Mutating a minibinder against TsaE

The target was the tRNA threonylcarbamoyladenosine biosynthesis protein TsaE.

Target sequence: MNYKIKTDSEEQTRAIARKIGERLVARDVILLEGDLGAGKTTFTKGLAEGLEIPQMVKSPTFTIVREYTKGRLPLYHMDVYRLEDADDDLGLEEYFQGSGVSVVEWAHFIAADLPKEYIRVTLKHVAEHVREMEVEPVGERYETLCSEVFGK

Starting minibinder sequence: QNELAAGVSPAAQRFPLRVLQKYGPPTVKVAIDGIVYTMRLARDKDGRPYAEVIKAQTDEEAEAEHQ

The two are predicted to dock like this:
Amino acid sequence: MNYKIKTDSEEQTRAIARKIGERLVARDVILLEGDLGAGKTTFTKGLAEGLEIPQMVKSPTFTIVREYTKGRLPLYHMDVYRLEDADDDLGLEEYFQGSGVSVVEWAHFIAADLPKEYIRVTLKHVAEHVREMEVEPVGERYETLCSEVFGK
Amino acid sequence: QNELAAGVSPAAQRFPLRVLQKYGPPTVKVAIDGIVYTMRLARDKDGRPYAEVIKAQTDEEAEAEHQ
């Protein structure tokens, strides 16, 4: 079951992401989609808040992976845009099968490395201060998690 | 040699070698808790590939270098 939520501010986007982050456990994977300015960094900051991460979450501009290890679980924030040819197995499952939570931007570039279960979050710019969040849980674990966050 | 990683860096231990083999030249960057590690593919005396950390910088230092 997919969930569509409109948000009218960054705070609303962060609040939803924080509720998801509070429920994450080791090896959870979130695929984060959206164009520039759609709210991906705001969403990731919310997730980090739910993971009790004290560091400032930054956009992964020139890094492939940013790790934040000081919360209740490590957060692996991956931006794989620079890995354009993703037909090969790159061994990135080391992050997915580790002790933390992975957030993957541009995940279709690494399809061969992705786990079979995850939450896909798609953010869209609708209007000034208005965004749309589509949340697609893939797998029973994630269906349960999203039912708890969104209430049905 | 990176003195912060007296032996083996966490970045070099976790980051998948296959990414370096395909996309590493000249380097890739991985950040852990505000430290940016620059890594390249290298080979040991037996010819086995490994990830060599050639630089470790704070986020601020790495951002300044990119300006």
């Amino acid at each position: 079951m997919n969930y569509k939520i409109k948000t009218d501010s960054e705070e609303q986007t962060r609040a939803i992401a924080r509720k998801i982050g509070e429920r994450l456990v080791a090896r959870d994977v979130i695929l984060l989609e959206g164009d520039l300015g759609a709210g991906k960094t705001t969403f990731t900051k919310g997730l980090a808040e739910g993971l009790e991460i004290p560091q400032m979450v930054k956009s992964p501009t020139f890094t492939i992976v940013r790790e934040y290890t000081k919360g209740r679980l490590p957060l692996y924030h991956m931006d794989v845009y620079r890995l354009e040819d993703a037909d090969d197995d790159l061994g990135l499952e080391e992050y997915f099968q580790g002790s933390g939570v992975s957030v993957v931007e541009w995940a279709h570039f690494i399809a061969a490395d992705l786990p079979k279960e995850y939450i896909r979050v798609t953010l869209k710019h609708v209007a000034e201060h208005v965004r749309e969040m589509e949340v697609e849980p893939v797998g029973e674990r994630y269906e349960t998690l999203c039912s708890e966050v969104f209430g049905k | 040699q990176n003195e912060l990683a007296a032996g083996v860096s966490p970045a070099a231990q976790r980051f998948p070698l296959r990414v370096l083999q395909k996309y590493g030249p000249p380097t890739v960057k991985v950040a852990i808790d505000g430290i940016v590690y620059t890594m390249r593919l290298a080979r040991d005396k037996d010819g086995r590939p490994y990830a060599e950390v050639i630089k470790a910088q704070t986020d601020e230092e790495a951002e300044a270098e990119h300006q």

All structures and effects on binding described here were computed predictions, not measurements.

Step 1 introduced p.Lys22Phe/p.Asp33Thr into the starting design, the first parent. This form was predicted to perform worse against the target and was dropped. In the binder's second helix, Lys22 had formed a salt bridge with target Asp88 and a hydrogen bond to the Asp85 backbone, whereas phenylalanine only grazed target Leu90. In a binder loop, Thr33 kept the backbone hydrogen bond with target Glu67 but lost aspartate's contacts with target Gln55, Thr69 and Lys70. Either loss could have been responsible.

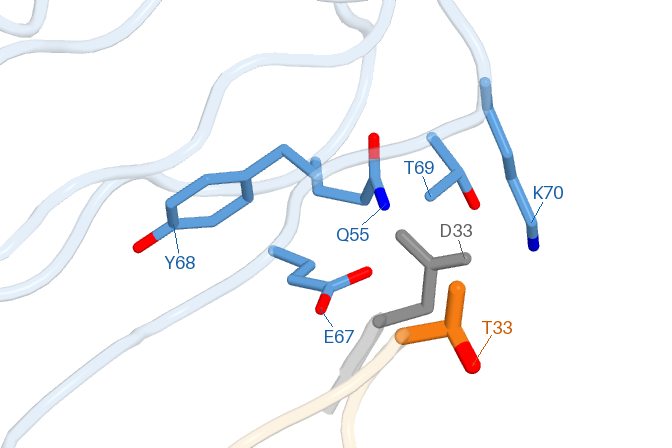
The p.Asp33Thr mutation, with the old side chain in gray, the new one in orange, and target Gln55, Glu67, Tyr68, Thr69 and Lys70 in blue. Each close-up shows one of several predicted models, with close polar atoms joined by dashes; the text counts only contacts that most of the models share.

Step 2 made p.Lys29Tyr in the binder's first strand. With this mutation the complex was expected to be more stable, and the design became the parent. Like lysine, tyrosine lay against target Phe62 and Thr63 and paired its backbone with target Ile64. No new partner appeared, but an aromatic ring may have fitted beside Phe62 better than a flexible, charged chain.

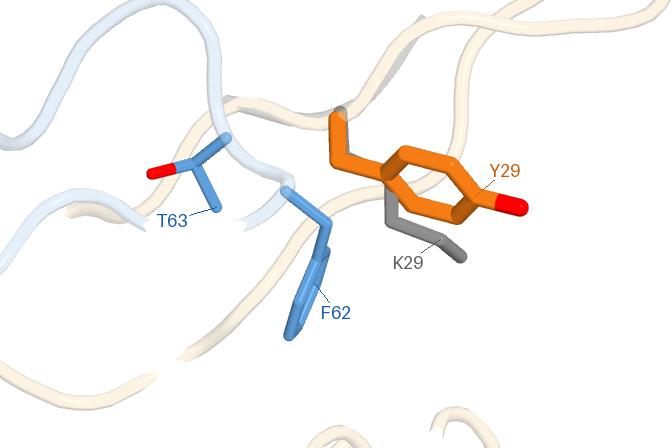
The p.Lys29Tyr mutation beside target Phe62 and Thr63.

Step 3 placed p.His66Phe in the binder's third helix. The modelled complex was about as tight as that of the parent, which was retained. Both rings rested on target Phe62, and although binder Val36 regained contact with that residue, the more hydrophobic ring brought no evident benefit.

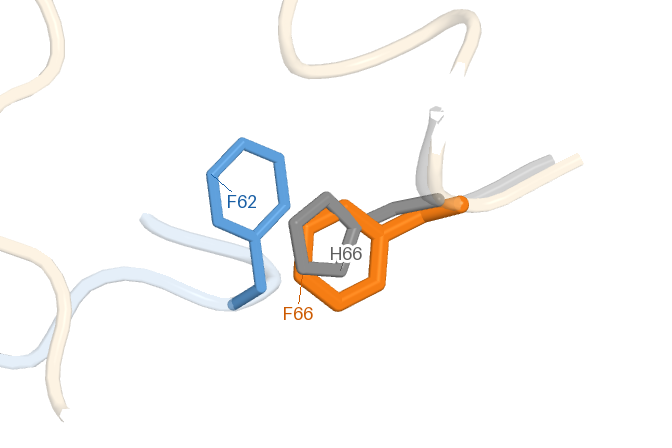
The p.His66Phe mutation next to target Phe62.

Step 4 tried p.Asp33Ser in the binder loop. The serine form was predicted to bind less well than the parent and was discarded. It kept the backbone pairing with target Glu67 and a hydrogen bond to Thr69, but lost the bonds to target Gln55 and the Thr69 backbone, along with the packing against Thr69 and Lys70. A small hydroxyl group apparently could not replace the longer reach of a carboxylate.

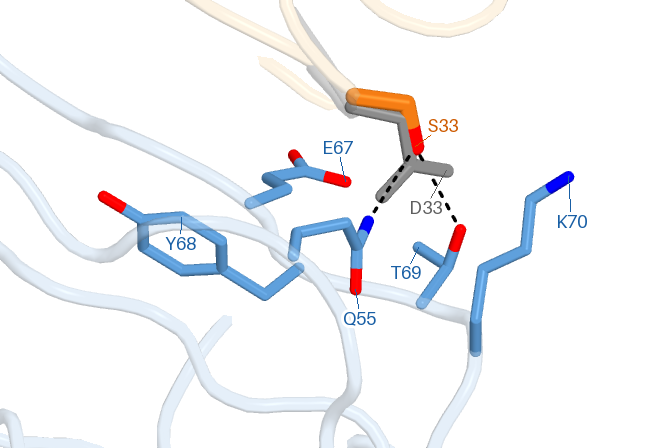
The p.Asp33Ser mutation among target Gln55, Glu67, Thr69 and Lys70.

Step 5 brought p.Ile32Met into the first strand. The computed stability of the complex stayed about the same, and the parent stood. Isoleucine had contacted target Glu67, and methionine reached Thr69 as well. Laying more nonpolar surface against these polar residues seemed to offer little.

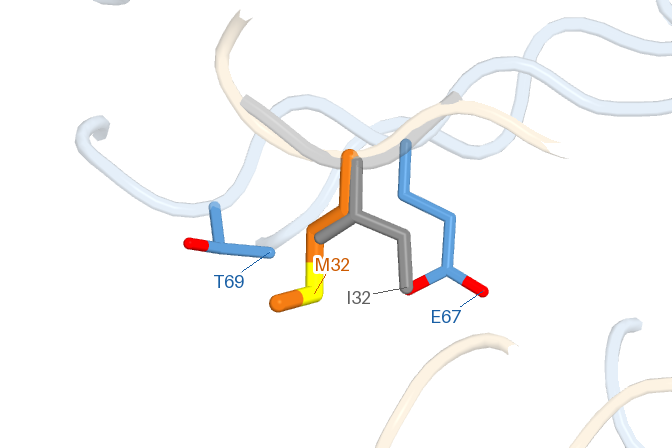
The p.Ile32Met mutation with target Glu67 and Thr69.

Step 6 tested p.Ile32Tyr at the same site. Predicted binding was again much like the parent's, and the mutation was not kept. Tyrosine also added target Thr69 to the existing Glu67 contact, while binder Val30 gained contact with target Val65. With branched, flexible and aromatic side chains faring alike, the position appeared tolerant.

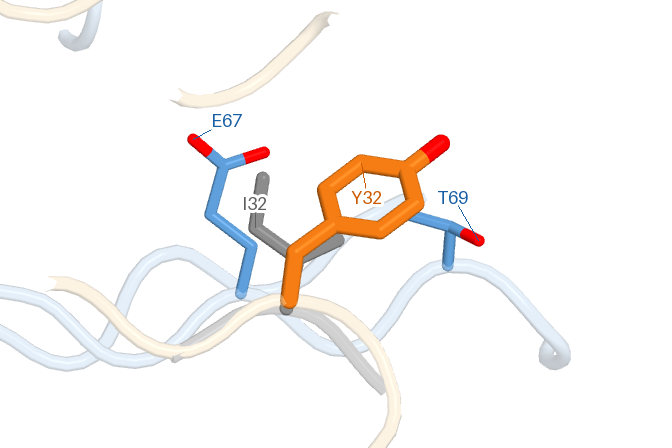
The p.Ile32Tyr mutation with target Glu67 and Thr69.

Step 7 put p.Asp33Phe in the loop. This form performed far worse than the parent in the prediction and was rejected. Phenylalanine leaned on target Lys70 but made none of aspartate's hydrogen bonds, not even the backbone bond with target Glu67 that serine and threonine had preserved. The bulky ring probably disturbed the local backbone pairing as well as removing the polar side-chain contacts.

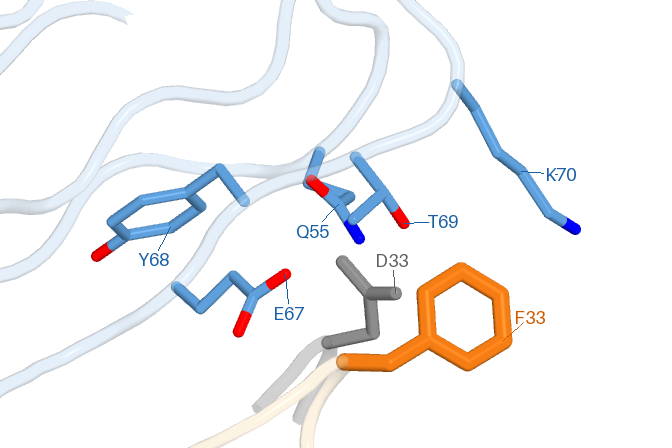
The p.Asp33Phe mutation among target Gln55, Glu67, Thr69 and Lys70.

Step 8 made p.Phe15Ala in the second helix. The complex was expected to be about as stable as before, so the parent remained. Phenylalanine had covered target Ile64 and Val65, whereas alanine touched Leu92. Binder Pro16 picked up target Ile64, and binder Arg14 moved its salt bridge from target Glu67 to Glu94. These rearrangements may have compensated for the missing ring.

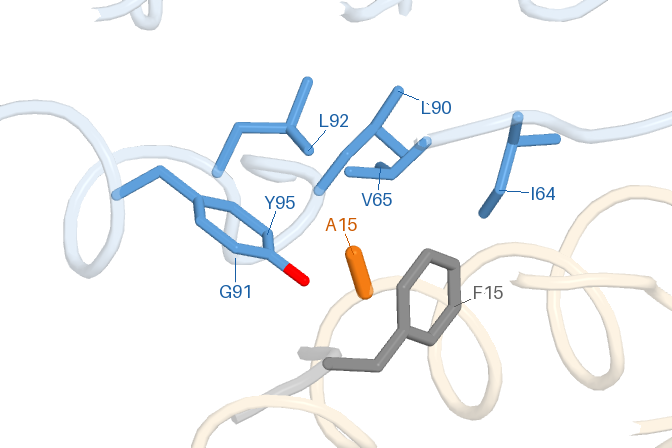
The p.Phe15Ala mutation near target Ile64, Val65, Leu92 and Tyr95.

Step 9 introduced p.Tyr29Val in the first strand. The predicted complex was looser than the parent's, so tyrosine stayed. Valine had the same partners, target Phe62 and Thr63, and the same backbone bond with Ile64. Those contacts did not explain the difference, although a short side chain would presumably cover less of Phe62 than a ring.

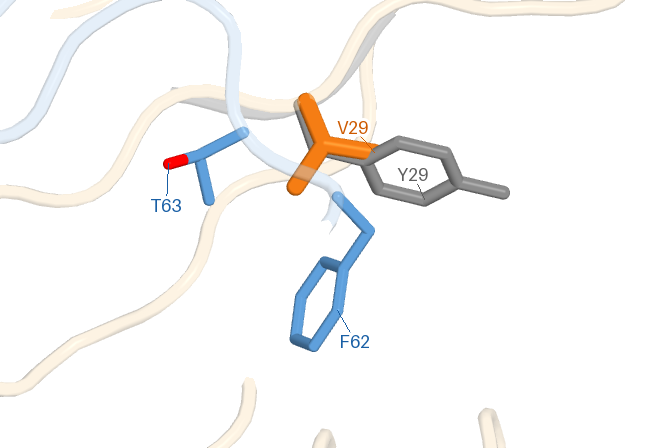
The p.Tyr29Val mutation beside target Phe62 and Thr63.

Step 10 tried p.Ala31Glu, also in the first strand. The glutamate form was predicted to perform far worse than the parent and was dropped. It retained alanine's backbone bonds with target Val65 and Glu67 and its packing against Arg66, and even added a salt bridge to that arginine. However, binder Arg14 and Pro16 lost contact with target Tyr95, and Arg14 no longer packed against Glu67. Accommodating the larger side chain may have cost more than the charge pair returned.

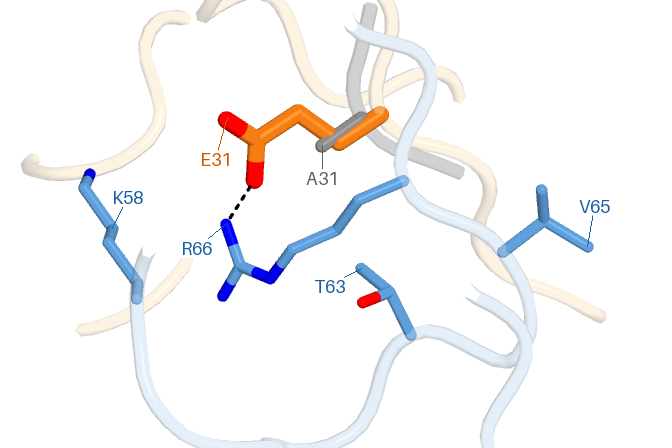
The p.Ala31Glu mutation with target Lys58, Thr63, Val65 and Arg66.

Step 11 placed p.Val36Arg in the binder's second strand. With it, the complex was expected to be far less stable, and the parent was kept. Valine had only brushed target Phe62 and Thr63, and arginine merely skimmed Thr63. Binder Ala62 lost contact with target Phe62, while binder Tyr23 gained a hydrogen bond to the backbone of target Leu83. These modest shifts did not account for so large a decline.

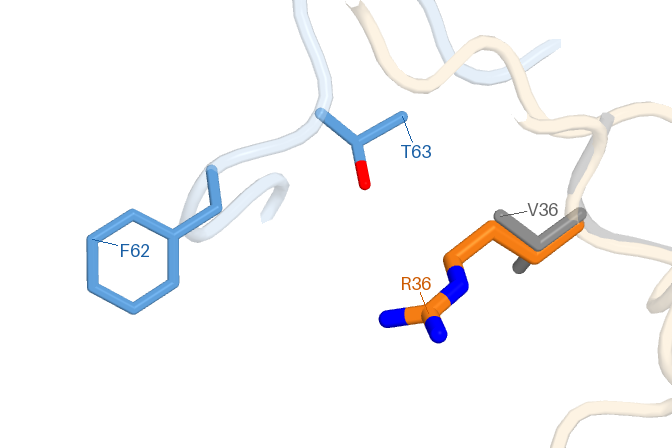
The p.Val36Arg mutation near target Phe62 and Thr63.

Step 12 tested p.Ala31Leu in the first strand. The modelled complex was looser than the parent's, and alanine was retained. Leucine preserved the backbone bonds with target Val65 and Glu67 and the contact with Arg66, but that arginine lost its salt bridge to binder Asp59. Together with the glutamate result, this suggested that the site had little room for a larger side chain, whether charged or nonpolar.

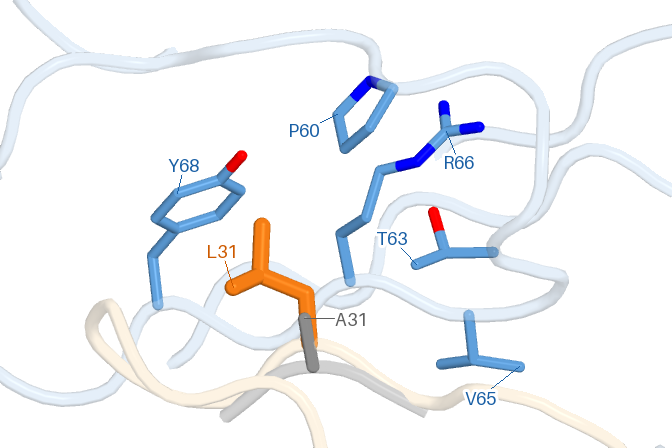
The p.Ala31Leu mutation with target Pro60, Thr63, Val65, Arg66 and Tyr68.

Step 13 combined helix and strand mutations in p.Arg14Ile/p.Ala31Glu. Against the target, this form was computed to do far worse than the parent, and it was discarded. Binder Arg14 had made a salt bridge with target Glu67, a hydrogen bond to Tyr76 and contact with Tyr95, whereas isoleucine touched only Glu94. Binder Glu31 again paired with target Arg66, while binder Glu63 lost its salt bridge to target Lys58. Since p.Ala31Glu alone had caused a large decline, the isoleucine's share was unclear.

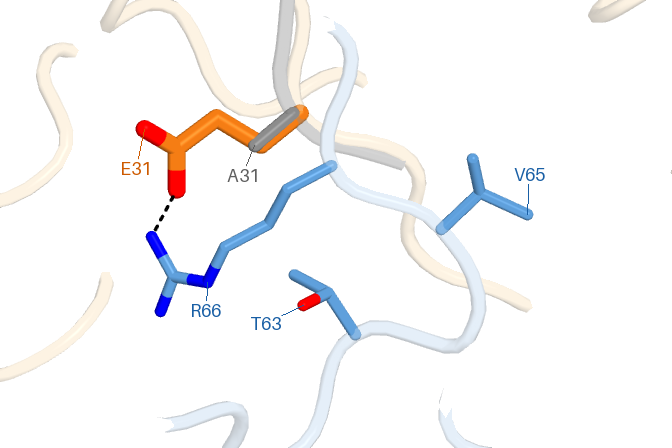
The p.Ala31Glu mutation with target Thr63, Val65 and Arg66.

Step 14 introduced p.Ala6Lys/p.Tyr23Phe in the first and second helices. The complex was expected to be more stable, and this design became the parent. Binder position 6 had no consistent target contact before or after. Phe23 kept tyrosine's contact with target Leu83 and exchanged Leu90 for Asp85. Binder Phe15 gained target Leu83 and Leu90, while binder Arg14 left target Glu67 and Tyr95 for Glu94. The second helix may have settled better against the leucines, but neither mutation was tested alone.

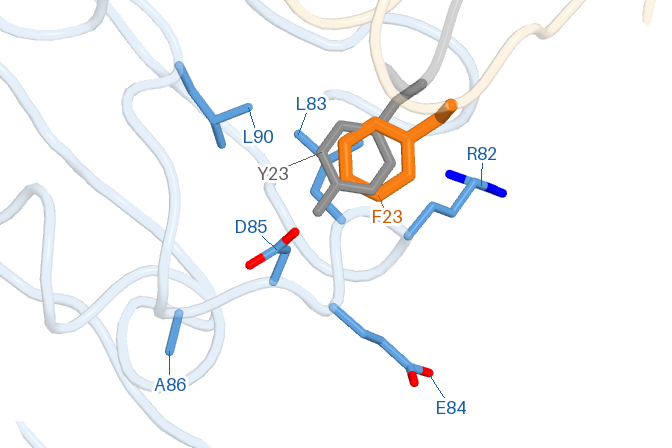
The p.Tyr23Phe mutation near target Leu83, Asp85 and Leu90.

Step 15 made p.Pro16Ala in the second helix. The predicted complex was tighter than the parent's, and the mutation was carried forward. Proline had rested against target Ile64, which alanine scarcely reached. However, the backbone of binder Ala12 gained a hydrogen bond to target Tyr95, and binder Val30 now met Ile64. Alanine suits a helix better than proline and may have let this one seat more favorably, despite lost salt bridges from binder Arg18 to target Asp89 and from binder Asp59 to target Lys58.

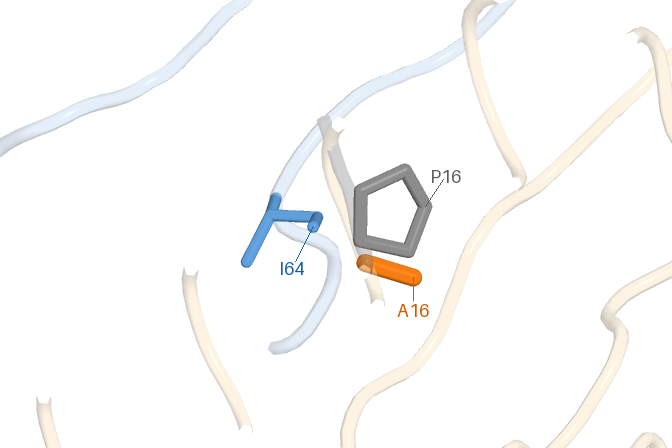
The p.Pro16Ala mutation next to target Ile64.

Step 16 tried p.Val30Met in the first strand. The methionine form was predicted to bind less well than the new parent and was dropped. Both residues contacted target Ile64 and Val65, but polar links disappeared elsewhere, from binder Ser9, Ala12 and Arg14 to target Glu67, Tyr95 and Asp89, respectively. The longer side chain may have nudged the second helix out of place.

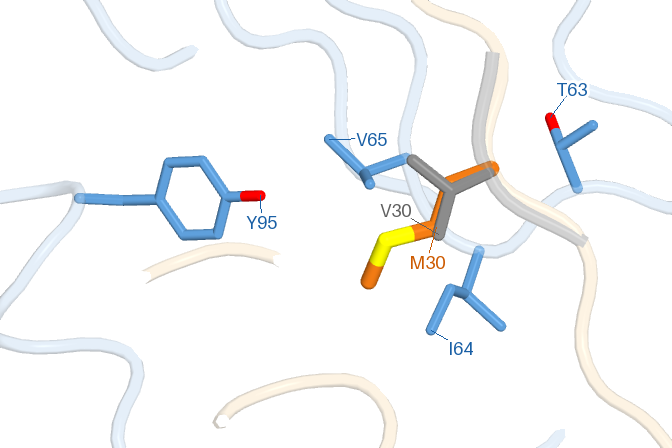
The p.Val30Met mutation with target Thr63, Ile64, Val65 and Tyr95.

Step 17 brought p.Phe15Ser/p.Lys22Leu into the second helix. With both, the complex was expected to be less stable, so the parent stood. Binder Phe15 had nestled among target Ile64, Val65, Leu83, Leu92 and Tyr95, whereas serine hydrogen-bonded to the backbones of Leu90 and Gly91. Binder Leu22 gave up lysine's salt bridges with target Asp85 and Asp88 for a glancing contact with Leu90. Hydrophobic packing and charge pairing were lost together, so their effects could not be separated.

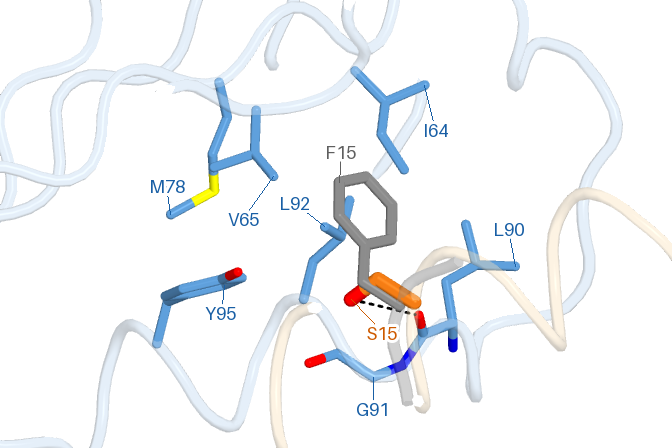
The p.Phe15Ser mutation among target Ile64, Val65, Leu90, Gly91, Leu92 and Tyr95.

Step 18 placed p.His66Leu in the third helix. The modelled complex was about as tight as the parent's, and histidine stayed. Leucine lay against target Phe62 as histidine had. Binder Val36 and Glu63 also gained contact with Phe62, and binder Arg18 recovered its salt bridge with target Asp89, without an evident net benefit. As with phenylalanine, the position seemed permissive.

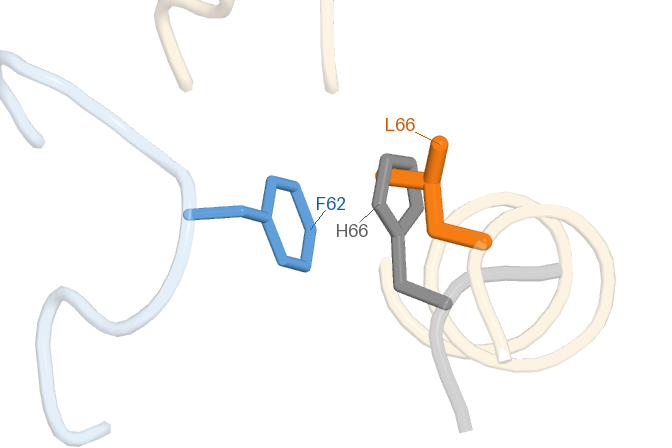
The p.His66Leu mutation next to target Phe62.

The best design overall was the one from step 15, carrying p.Ala6Lys/p.Pro16Ala/p.Tyr23Phe/p.Lys29Tyr. It was predicted to bind far better than the starting design, and its interface was modelled with confidence.

Final sequence: QNELAKGVSPAAQRFALRVLQKFGPPTVYVAIDGIVYTMRLARDKDGRPYAEVIKAQTDEEAEAEHQ

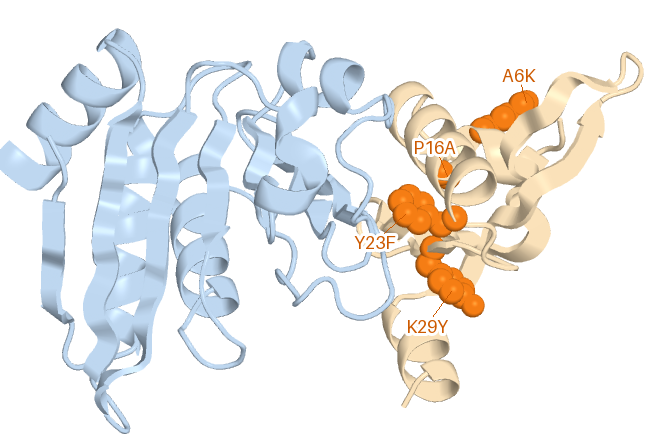
The whole final complex, with the target in pale blue, the binder in pale orange and the side chains that differ from the start as orange spheres.

Taken together, the predictions favored a binder whose first strand and following loop paired their backbone with target Ile64, Val65 and Glu67. Along that stretch of the binder, they preferred an aromatic tyrosine at 29 against target Phe62, a compact valine at 30, a small alanine at 31, and aspartate at 33 for hydrogen bonds to target Gln55 and Thr69. Binder positions 32 and 66 accepted the replacements tried but gained nothing from them.

In the binder's second helix, the predictions favored alanine over proline at 16, and phenylalanine at 23, although the latter was tested only alongside Lys6. Binder Phe15 occupied the hydrophobic patch around target Ile64, Leu83 and Leu92, while binder Arg14 and Lys22 met the acidic target residues Asp85, Asp88, Asp89 and Glu94. Alanine at 15 was tolerated in an earlier parent, and the case for keeping Arg14 and Lys22 rested only on paired mutations. The changes to avoid, by these predictions, were larger side chains at binder positions 30 and 31, valine at 29, replacement of Asp33, and arginine at 36, even when the mutant offered a new salt bridge or hydrogen bond.